Side-chain swaps in an antibody against a cupin barrel protein

The target is a Cupin 2 conserved barrel domain protein from Eubacteriales. Its site spans strands, loops and helices, mixing hydrophobic side chains with polar and charged ones.

Target sequence: MSIDKWTKVNNELIGENADMFIISSENITVSKFEFRETIDLSTHSHKNEQTTIVVEGEMTIKFGTIEKKMSAGDACIIPANVPHCAKISKVPFKSYDIFHPIREDFTNKIGK

Starting antibody Fv: VH: QVQLVQSGAEVKKPGASVKLSCKASGYKLRKYPLNWVRQAPGQGLEWIGRIDRFFGGESYAQKFQGRATLTADESTSTAYMELSSLRSEDTAVYFCARLSPNIRSDYFDYWGQGTLVTVSS VL: DIQMTQSPSSLSASVGDRVTITCRASQSISDFLNWYQQKPGKAPKLLIYAADKLESGVPSRFSGSGSGTDFTLTISSLQPEDFATYYCQQSYILPWTFGQGTKVEIK

All structures and binding changes here are computed predictions, not experimental observations. Numbering runs sequentially along each chain. Antibody residues are marked VH or VL, and unmarked residues are the target's.

1. This mutant has glutamate in place of VH Asp52, which grazes Ser42, and leucine in place of VH Ile103, which rests on Thr60, Lys62, Cys85 and Ala86. Is the predicted effect beneficial, detrimental or neutral? Beneficial, and both swaps are kept. VH Glu52 hydrogen-bonds to Ser42, while VH Leu103 adds Lys87 and a backbone hydrogen bond to Lys62. Longer reach or different branching could be responsible.

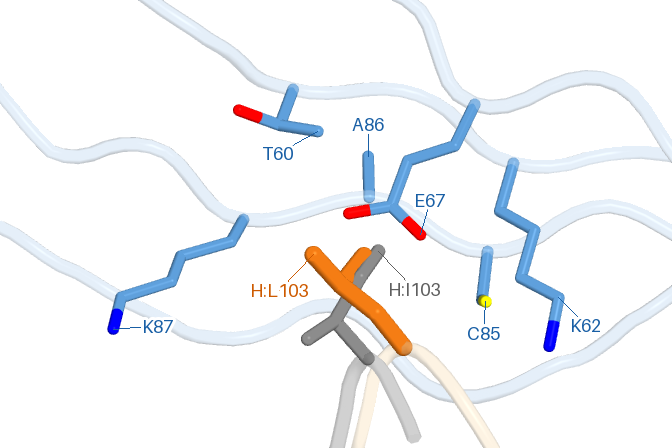
Leucine (orange) in place of VH Ile103 (gray), with target residues including Thr60, Lys62, Cys85 and Lys87 in blue. These views use one predicted model apiece and draw its polar contacts as dashes; a bond that most other predictions lack is treated as absent in the text.

2. Next come proline in place of VH Phe55, which touches Leu41 and His44; lysine in place of VH Arg104, whose backbone bonds to Lys62; and isoleucine in place of VL Ser30, which grazes Gly64. Is predicted binding preserved? Preserved and improved, so all three carry forward. VH Pro55 meets Phe106 and VH Phe54 gains Phe33, while VH Lys104 remains near the like-charged Lys62. Proline may reshape CDR-H2 favorably, but this mutant cannot apportion credit.

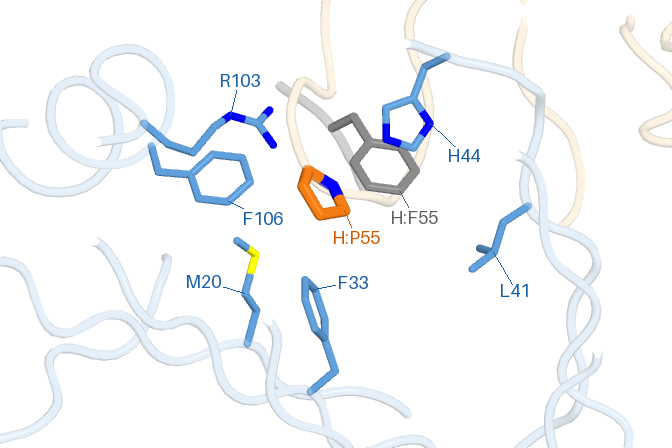
Proline in place of VH Phe55, with target Phe33, Leu41, His44 and Phe106.

3. VH Arg53 lies against Ile14 and Phe35, bonds to the Ile14 backbone and forms a salt bridge with Glu37. Should leucine in its place be expected to gain binding? No, it is predicted to lose binding. Leucine contacts only Leu13, and its inability to make arginine's polar bonds probably explains the loss.

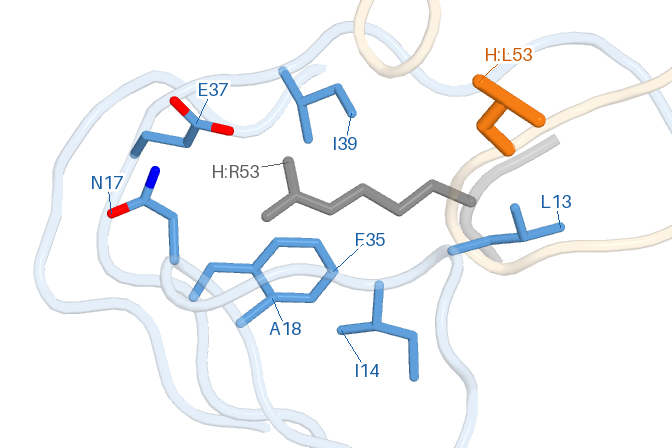
Leucine in place of VH Arg53, with target Leu13, Ile14, Phe35 and Glu37.

4. Now take valine in place of that same VH Arg53, with valine in place of VL Ile93, which touches Pro83. Does this tend to improve or spoil modelled binding? It tends to spoil it. VH Val53 meets Leu13 and Ile14 and bonds through its backbone to Asn11, while VL Val93 retains Pro83. The missing arginine is again the likelier cause.

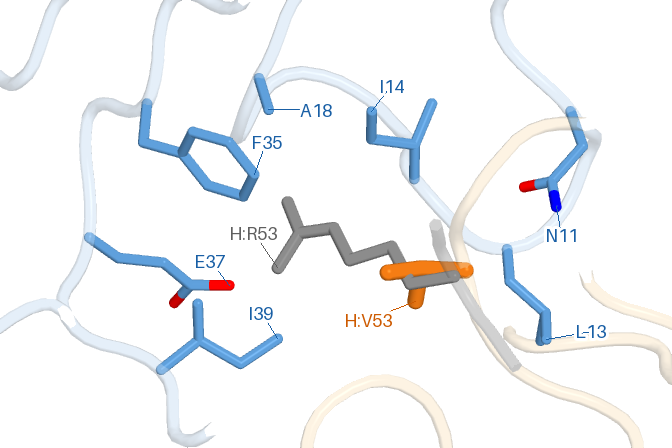
Valine in place of VH Arg53, with target Asn11, Leu13, Ile14 and Glu37.

5. This mutant has glutamine in place of VH Arg30, which pairs with Glu37; aspartate in place of VH Glu52, which bonds to Ser42; and alanine in place of VH Asp106, which touches Ser42 and bonds to Thr43. Is predicted binding worse or better? Far worse. The antibody cannot be placed reliably, so its new contacts are unknown. Disturbing several polar anchors together may be too costly.

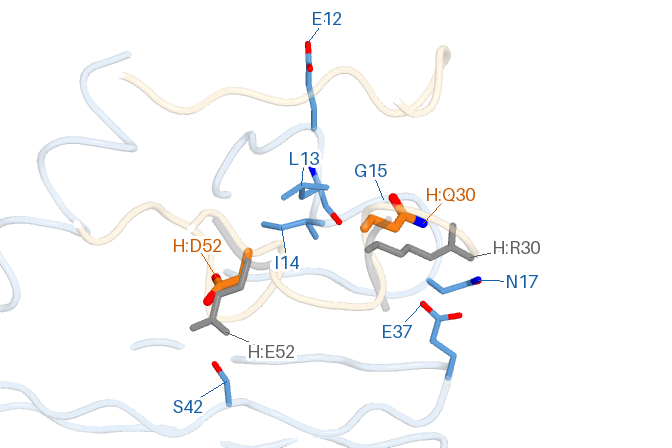
Glutamine in place of VH Arg30 and aspartate in place of VH Glu52, laid onto the earlier design's pose, with target Glu37 and Ser42.

6. VH Lys28 has no lasting target contact. Which label fits the prediction for arginine in its place: beneficial, detrimental or neutral? Neutral, and the swap is not kept. VH Arg28 forms a salt bridge with Glu37, while VH Arg30 gives up its own and bonds to the Glu12 backbone. The bridge seems merely to change hands.

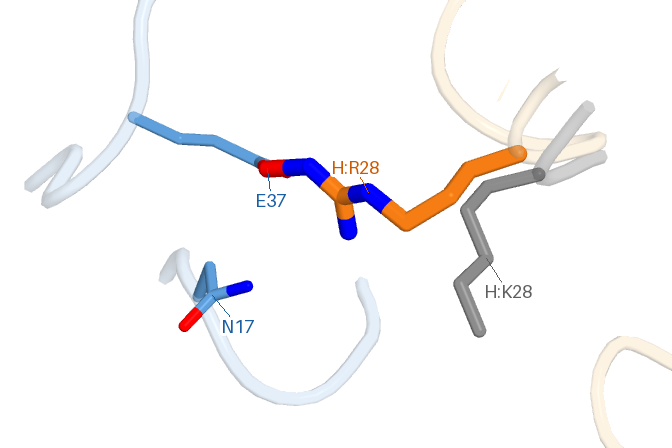
Arginine in place of VH Lys28, with target Asn17 and Glu37.

7. Consider serine in place of VH Arg53, the partner of Glu37; arginine in place of VH Phe54, which sits among Phe33, Phe35 and Leu41; and asparagine in place of VH Leu103, which covers Thr60 and Cys85 to Lys87. Is modelled binding preserved? No, it is greatly reduced. The antibody shifts: VH Ser53 meets Leu13, VH Arg54 touches Leu41 and bonds to His44, and VH Asn103 only brushes Lys62. Polar groups probably suit the two hydrophobic positions poorly, though no swap is isolated.

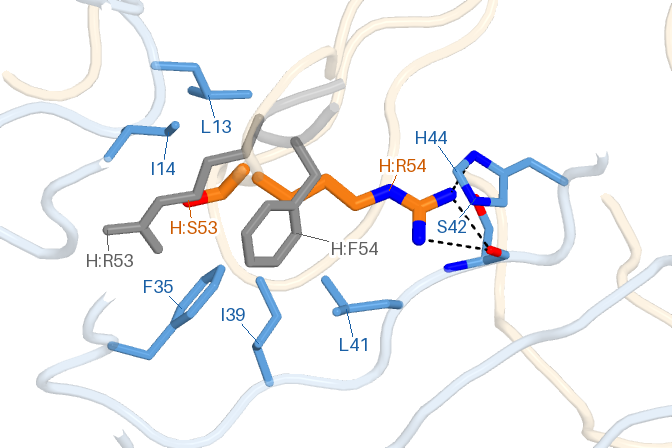
Arginine in place of VH Phe54 and serine in place of VH Arg53, with target Leu13, Phe35, Leu41 and His44.

8. Here are arginine in place of VH Lys31, which bonds to the Thr38 backbone; phenylalanine in place of VH Pro101, which rests on Asp40 and Ser42; and isoleucine in place of VH Leu103, on the strands around Cys85. Is this a predicted gain-of-binding mutant? No, it loses heavily. VH Arg31 adds bonds to Glu37 and Thr38, but VH Phe101 loses Ser42. VH Ile103 finds other neighbors while losing Lys87 and the backbone bond to Lys62. A poorer CDR-H3 fit may outweigh the additions.

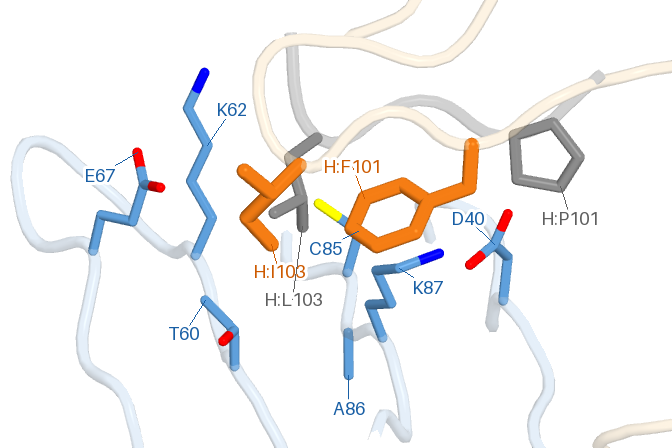
Isoleucine in place of VH Leu103 and phenylalanine in place of VH Pro101, with target Asp40, Lys62, Cys85 and Lys87.

9. Tyrosine goes in place of VH Pro55, which touches Phe106, and asparagine in place of VH Leu103, which covers Thr60 and Cys85 to Lys87. Would you expect this to improve or spoil binding? It is predicted to spoil it. VH Tyr55 keeps Phe106 and adds His44, but VH Asn103 only skims Lys62 and Cys85. Lost hydrophobic packing and lost proline rigidity could both contribute.

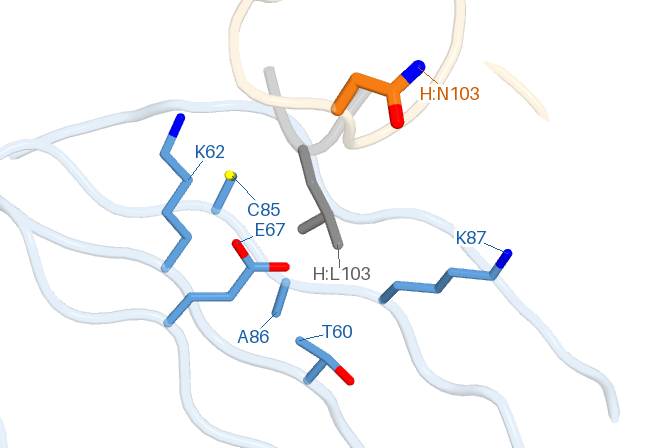
Asparagine in place of VH Leu103, with target Thr60, Lys62, Cys85 and Ala86.

10. This mutant has tyrosine in place of VH Phe54, which contacts Phe33, Phe35 and Leu41, and lysine in place of VH Asp106, which bonds to Thr43. Is computed binding worse or better? Far worse, with no trustworthy arrangement of the complex. A hydroxyl in hydrophobic surroundings could be costly, as could replacing a hydrogen-bond acceptor with a long, positive donor.

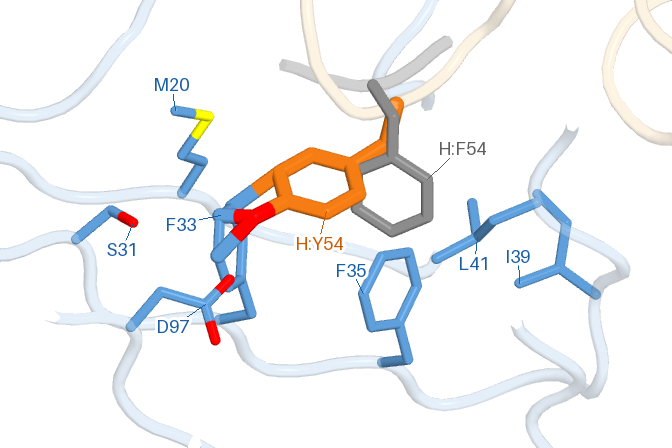
Tyrosine in place of VH Phe54, with target Phe33, Phe35, Ile39 and Leu41.

11. VL Leu94 makes no consistent contact with the target. Is proline in its place predicted to be beneficial, detrimental or neutral? Strongly beneficial, and this becomes the best design so far. VL Pro94 settles against Thr43, VL Ile93 gains Ser45, and VH Glu52 packs against His44. Proline plausibly holds CDR-L3 in a shape that fits this target loop.

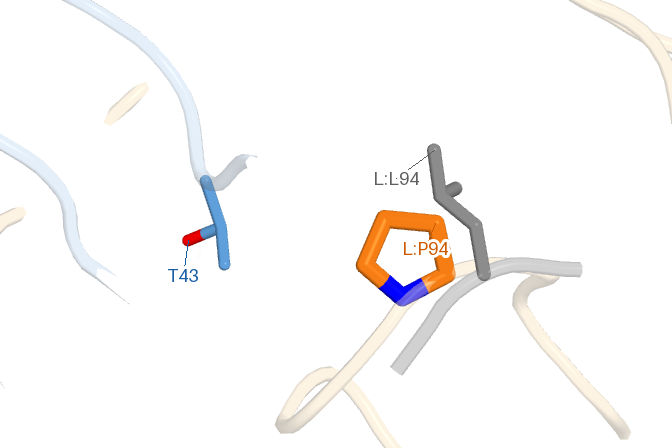
Proline in place of VL Leu94, with target Thr43.

12. VH Pro55 rests against Phe106. With phenylalanine back in its place, is predicted binding preserved? No, it falls sharply. The ring scarcely reaches Phe106, VH Glu52 loses its hold on His44, and VH Arg53 loses its bond to the Glu16 backbone. This lone swap suggests that proline helps position its neighbors.

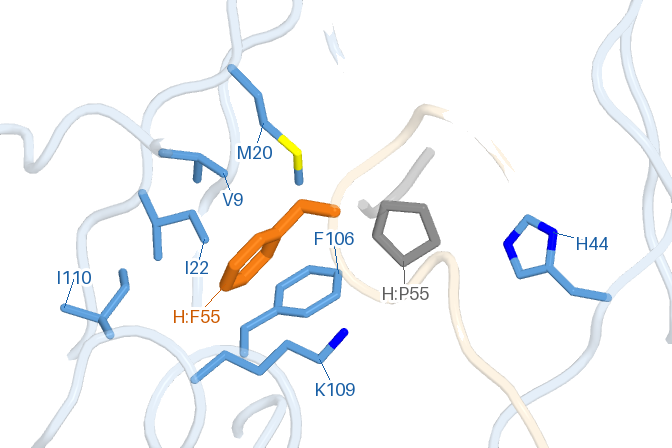
Phenylalanine in place of VH Pro55, with target Met20, His44, Phe106 and Lys109.

13. Take leucine in place of VH Phe54, now surrounded by Ile14, Ala18, Phe33, Phe35, Ile39 and Leu41, and lysine in place of VH Gly56, whose backbone bonds to Asn11. Should this count as a predicted gain in binding? No, it is a large loss. VH Leu54 keeps only Ile14, Phe35 and Ile39. VH Lys56 reaches Asn11, Leu13 and Lys109, but VH Arg53 loses its polar bonds. An underfilled pocket, a distorted turn or both may be responsible.

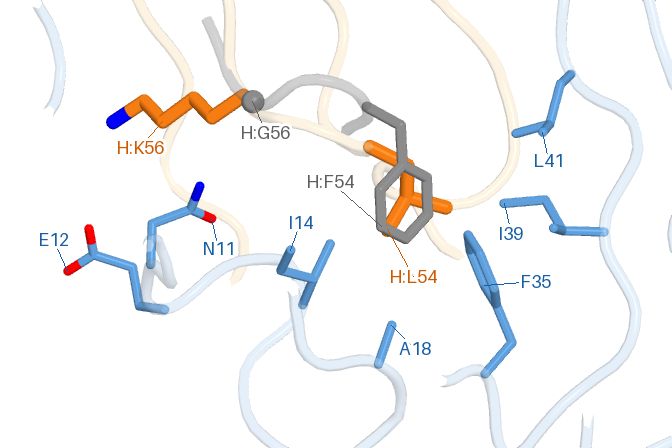
Leucine in place of VH Phe54 and lysine in place of VH Gly56, with target Asn11, Ile14, Phe35 and Ile39.

14. Valine goes in place of VH Pro55, the neighbor of Phe106. Does it tend to improve or spoil computed binding? It tends to spoil it. Valine touches Val9, Met20, Phe106 and Lys109, yet VH Phe54 loses Ala18 and Ile39, and VH Glu52 stops packing against His44. Loop shape appears to matter more here than added contact.

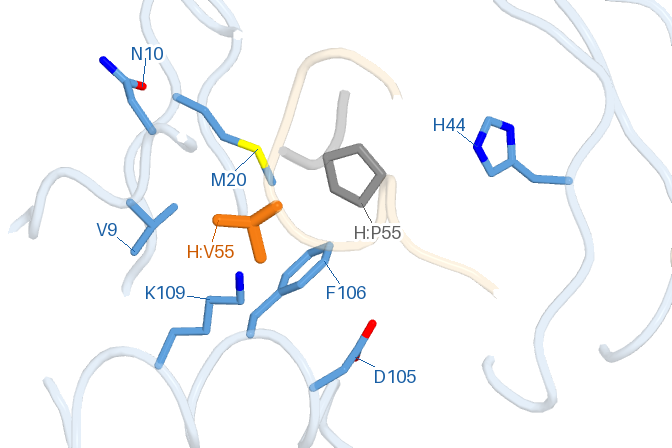
Valine in place of VH Pro55, with target Val9, Met20, Phe106 and Lys109.

15. This mutant has threonine in place of VH Gly57, which grazes Asn11, Leu13 and Lys109, and leucine in place of VL Ile93, which lies on Ser45 and Pro83. Is predicted binding worse or better? Worse. VH Thr57 leans on Lys109, but VL Leu93 loses Ser45 and VH Arg53 loses its bond to Glu16. Either swap could be disturbing the fit.

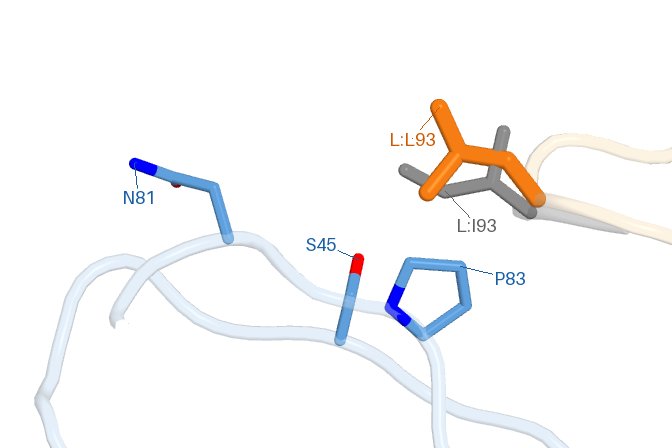
Leucine in place of VL Ile93, with target Ser45, Asn81 and Pro83.

16. VH Arg53 now bonds to the backbones of Ile14 and Glu16 and pairs with Glu37. Is histidine in its place modelled as beneficial, detrimental or neutral? Detrimental. Histidine touches only Leu13, and VH Phe54 loses Ile39. Though polar, histidine is shorter and mostly uncharged, so it probably cannot span arginine's partners.

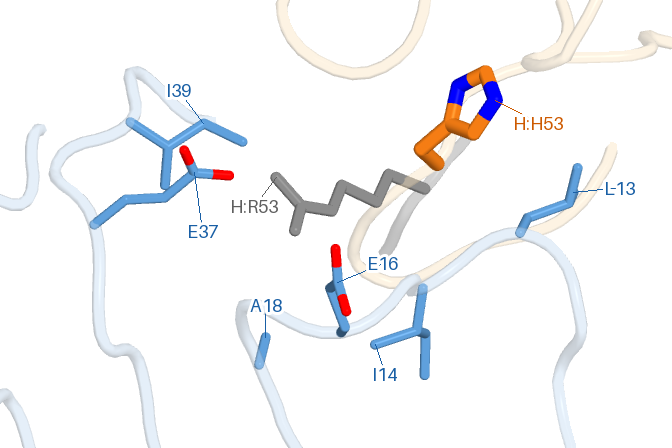
Histidine in place of VH Arg53, with target Leu13, Ile14, Glu16 and Glu37.

17. Consider serine in place of VH Arg30, which now skims Leu13 to Glu16; leucine in place of VH Pro101, on Asp40 and Ser42; and threonine in place of VL Tyr92, on Pro83. Is computed binding preserved? No, it is greatly reduced. VH Ser30 meets Leu13, VH Leu101 loses Ser42, and VL Thr92 only brushes Thr43 and Pro83. CDR-H2 also loses contacts, suggesting that the swaps together unsettle the wider interface.

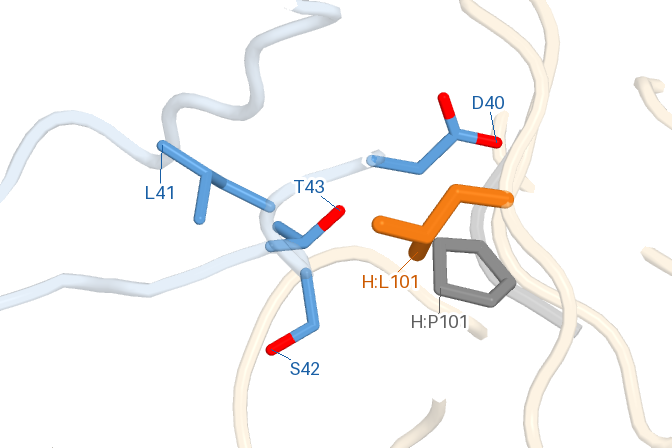
Leucine in place of VH Pro101, with target Asp40, Leu41, Ser42 and Thr43.

18. VL Phe32 makes only glancing contact with Lys62. Should tryptophan in its place be expected to gain binding? No, the prediction is neutral, and phenylalanine stays. The larger ring reaches Thr43, Lys62 and Cys85, but VL Ile93 loses Ser45, which may offset the added packing.

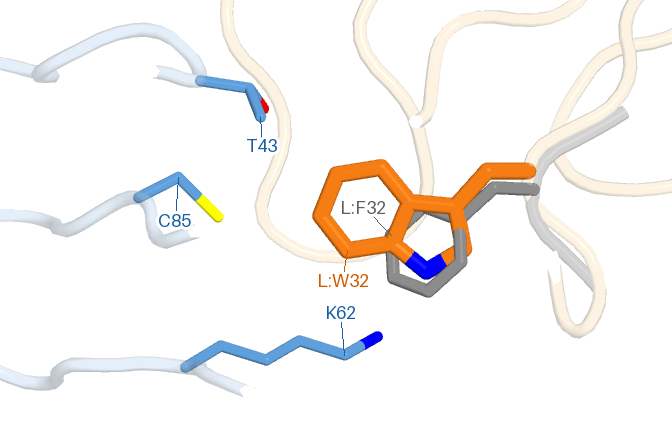
Tryptophan in place of VL Phe32, with target Thr43, Lys62 and Cys85.

The best design overall is mutant 11, predicted to bind far better than the start, with a confidently modelled interface. It carries VH Glu52, VH Pro55, VH Leu103, VH Lys104, VL Ile30 and VL Pro94.

Final sequence: VH: QVQLVQSGAEVKKPGASVKLSCKASGYKLRKYPLNWVRQAPGQGLEWIGRIERFPGGESYAQKFQGRATLTADESTSTAYMELSSLRSEDTAVYFCARLSPNLKSDYFDYWGQGTLVTVSS VL: DIQMTQSPSSLSASVGDRVTITCRASQSIIDFLNWYQQKPGKAPKLLIYAADKLESGVPSRFSGSGSGTDFTLTISSLQPEDFATYYCQQSYIPPWTFGQGTKVEIK

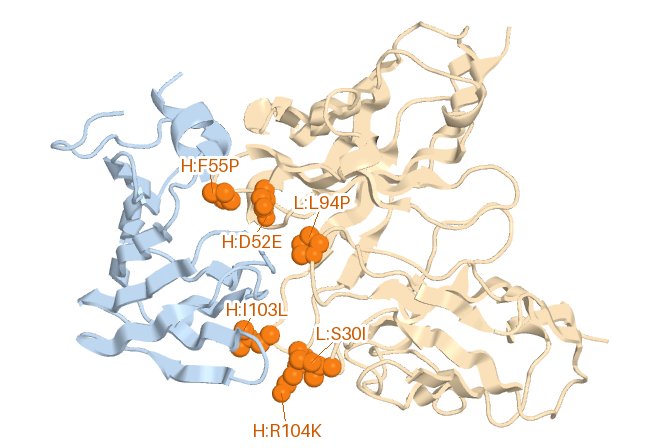
The whole final complex, with the target pale blue, the antibody pale orange and the side chains that differ from the start as orange spheres.

Against this target, the predictions favor a CDR-H2 with a long, positive arginine at VH 53 to reach Glu37 and the backbones of Ile14 and Glu16, and a proline at VH 55, apparently to shape the loop. They also favor proline at VL 94 against Thr43. Single swaps support all three.

Contacts and combined swaps point, less certainly, to phenylalanine at VH 54 in the hydrophobic pocket, leucine at VH 103 on the strands around Cys85, and proline at VH 101. The target loop from Ser42 to His44 appears to suit hydrogen-bonding acids, glutamate at VH 52 and aspartate at VH 106, while Pro83 suits VL Tyr92 and VL Ile93.

The predictions argue against replacing VH Arg53 or these prolines and, more tentatively, against polar groups at VH 54 or VH 103 and side chains in place of VH Gly56 or VH Gly57. Added contacts bring no predicted benefit when they merely displace existing ones.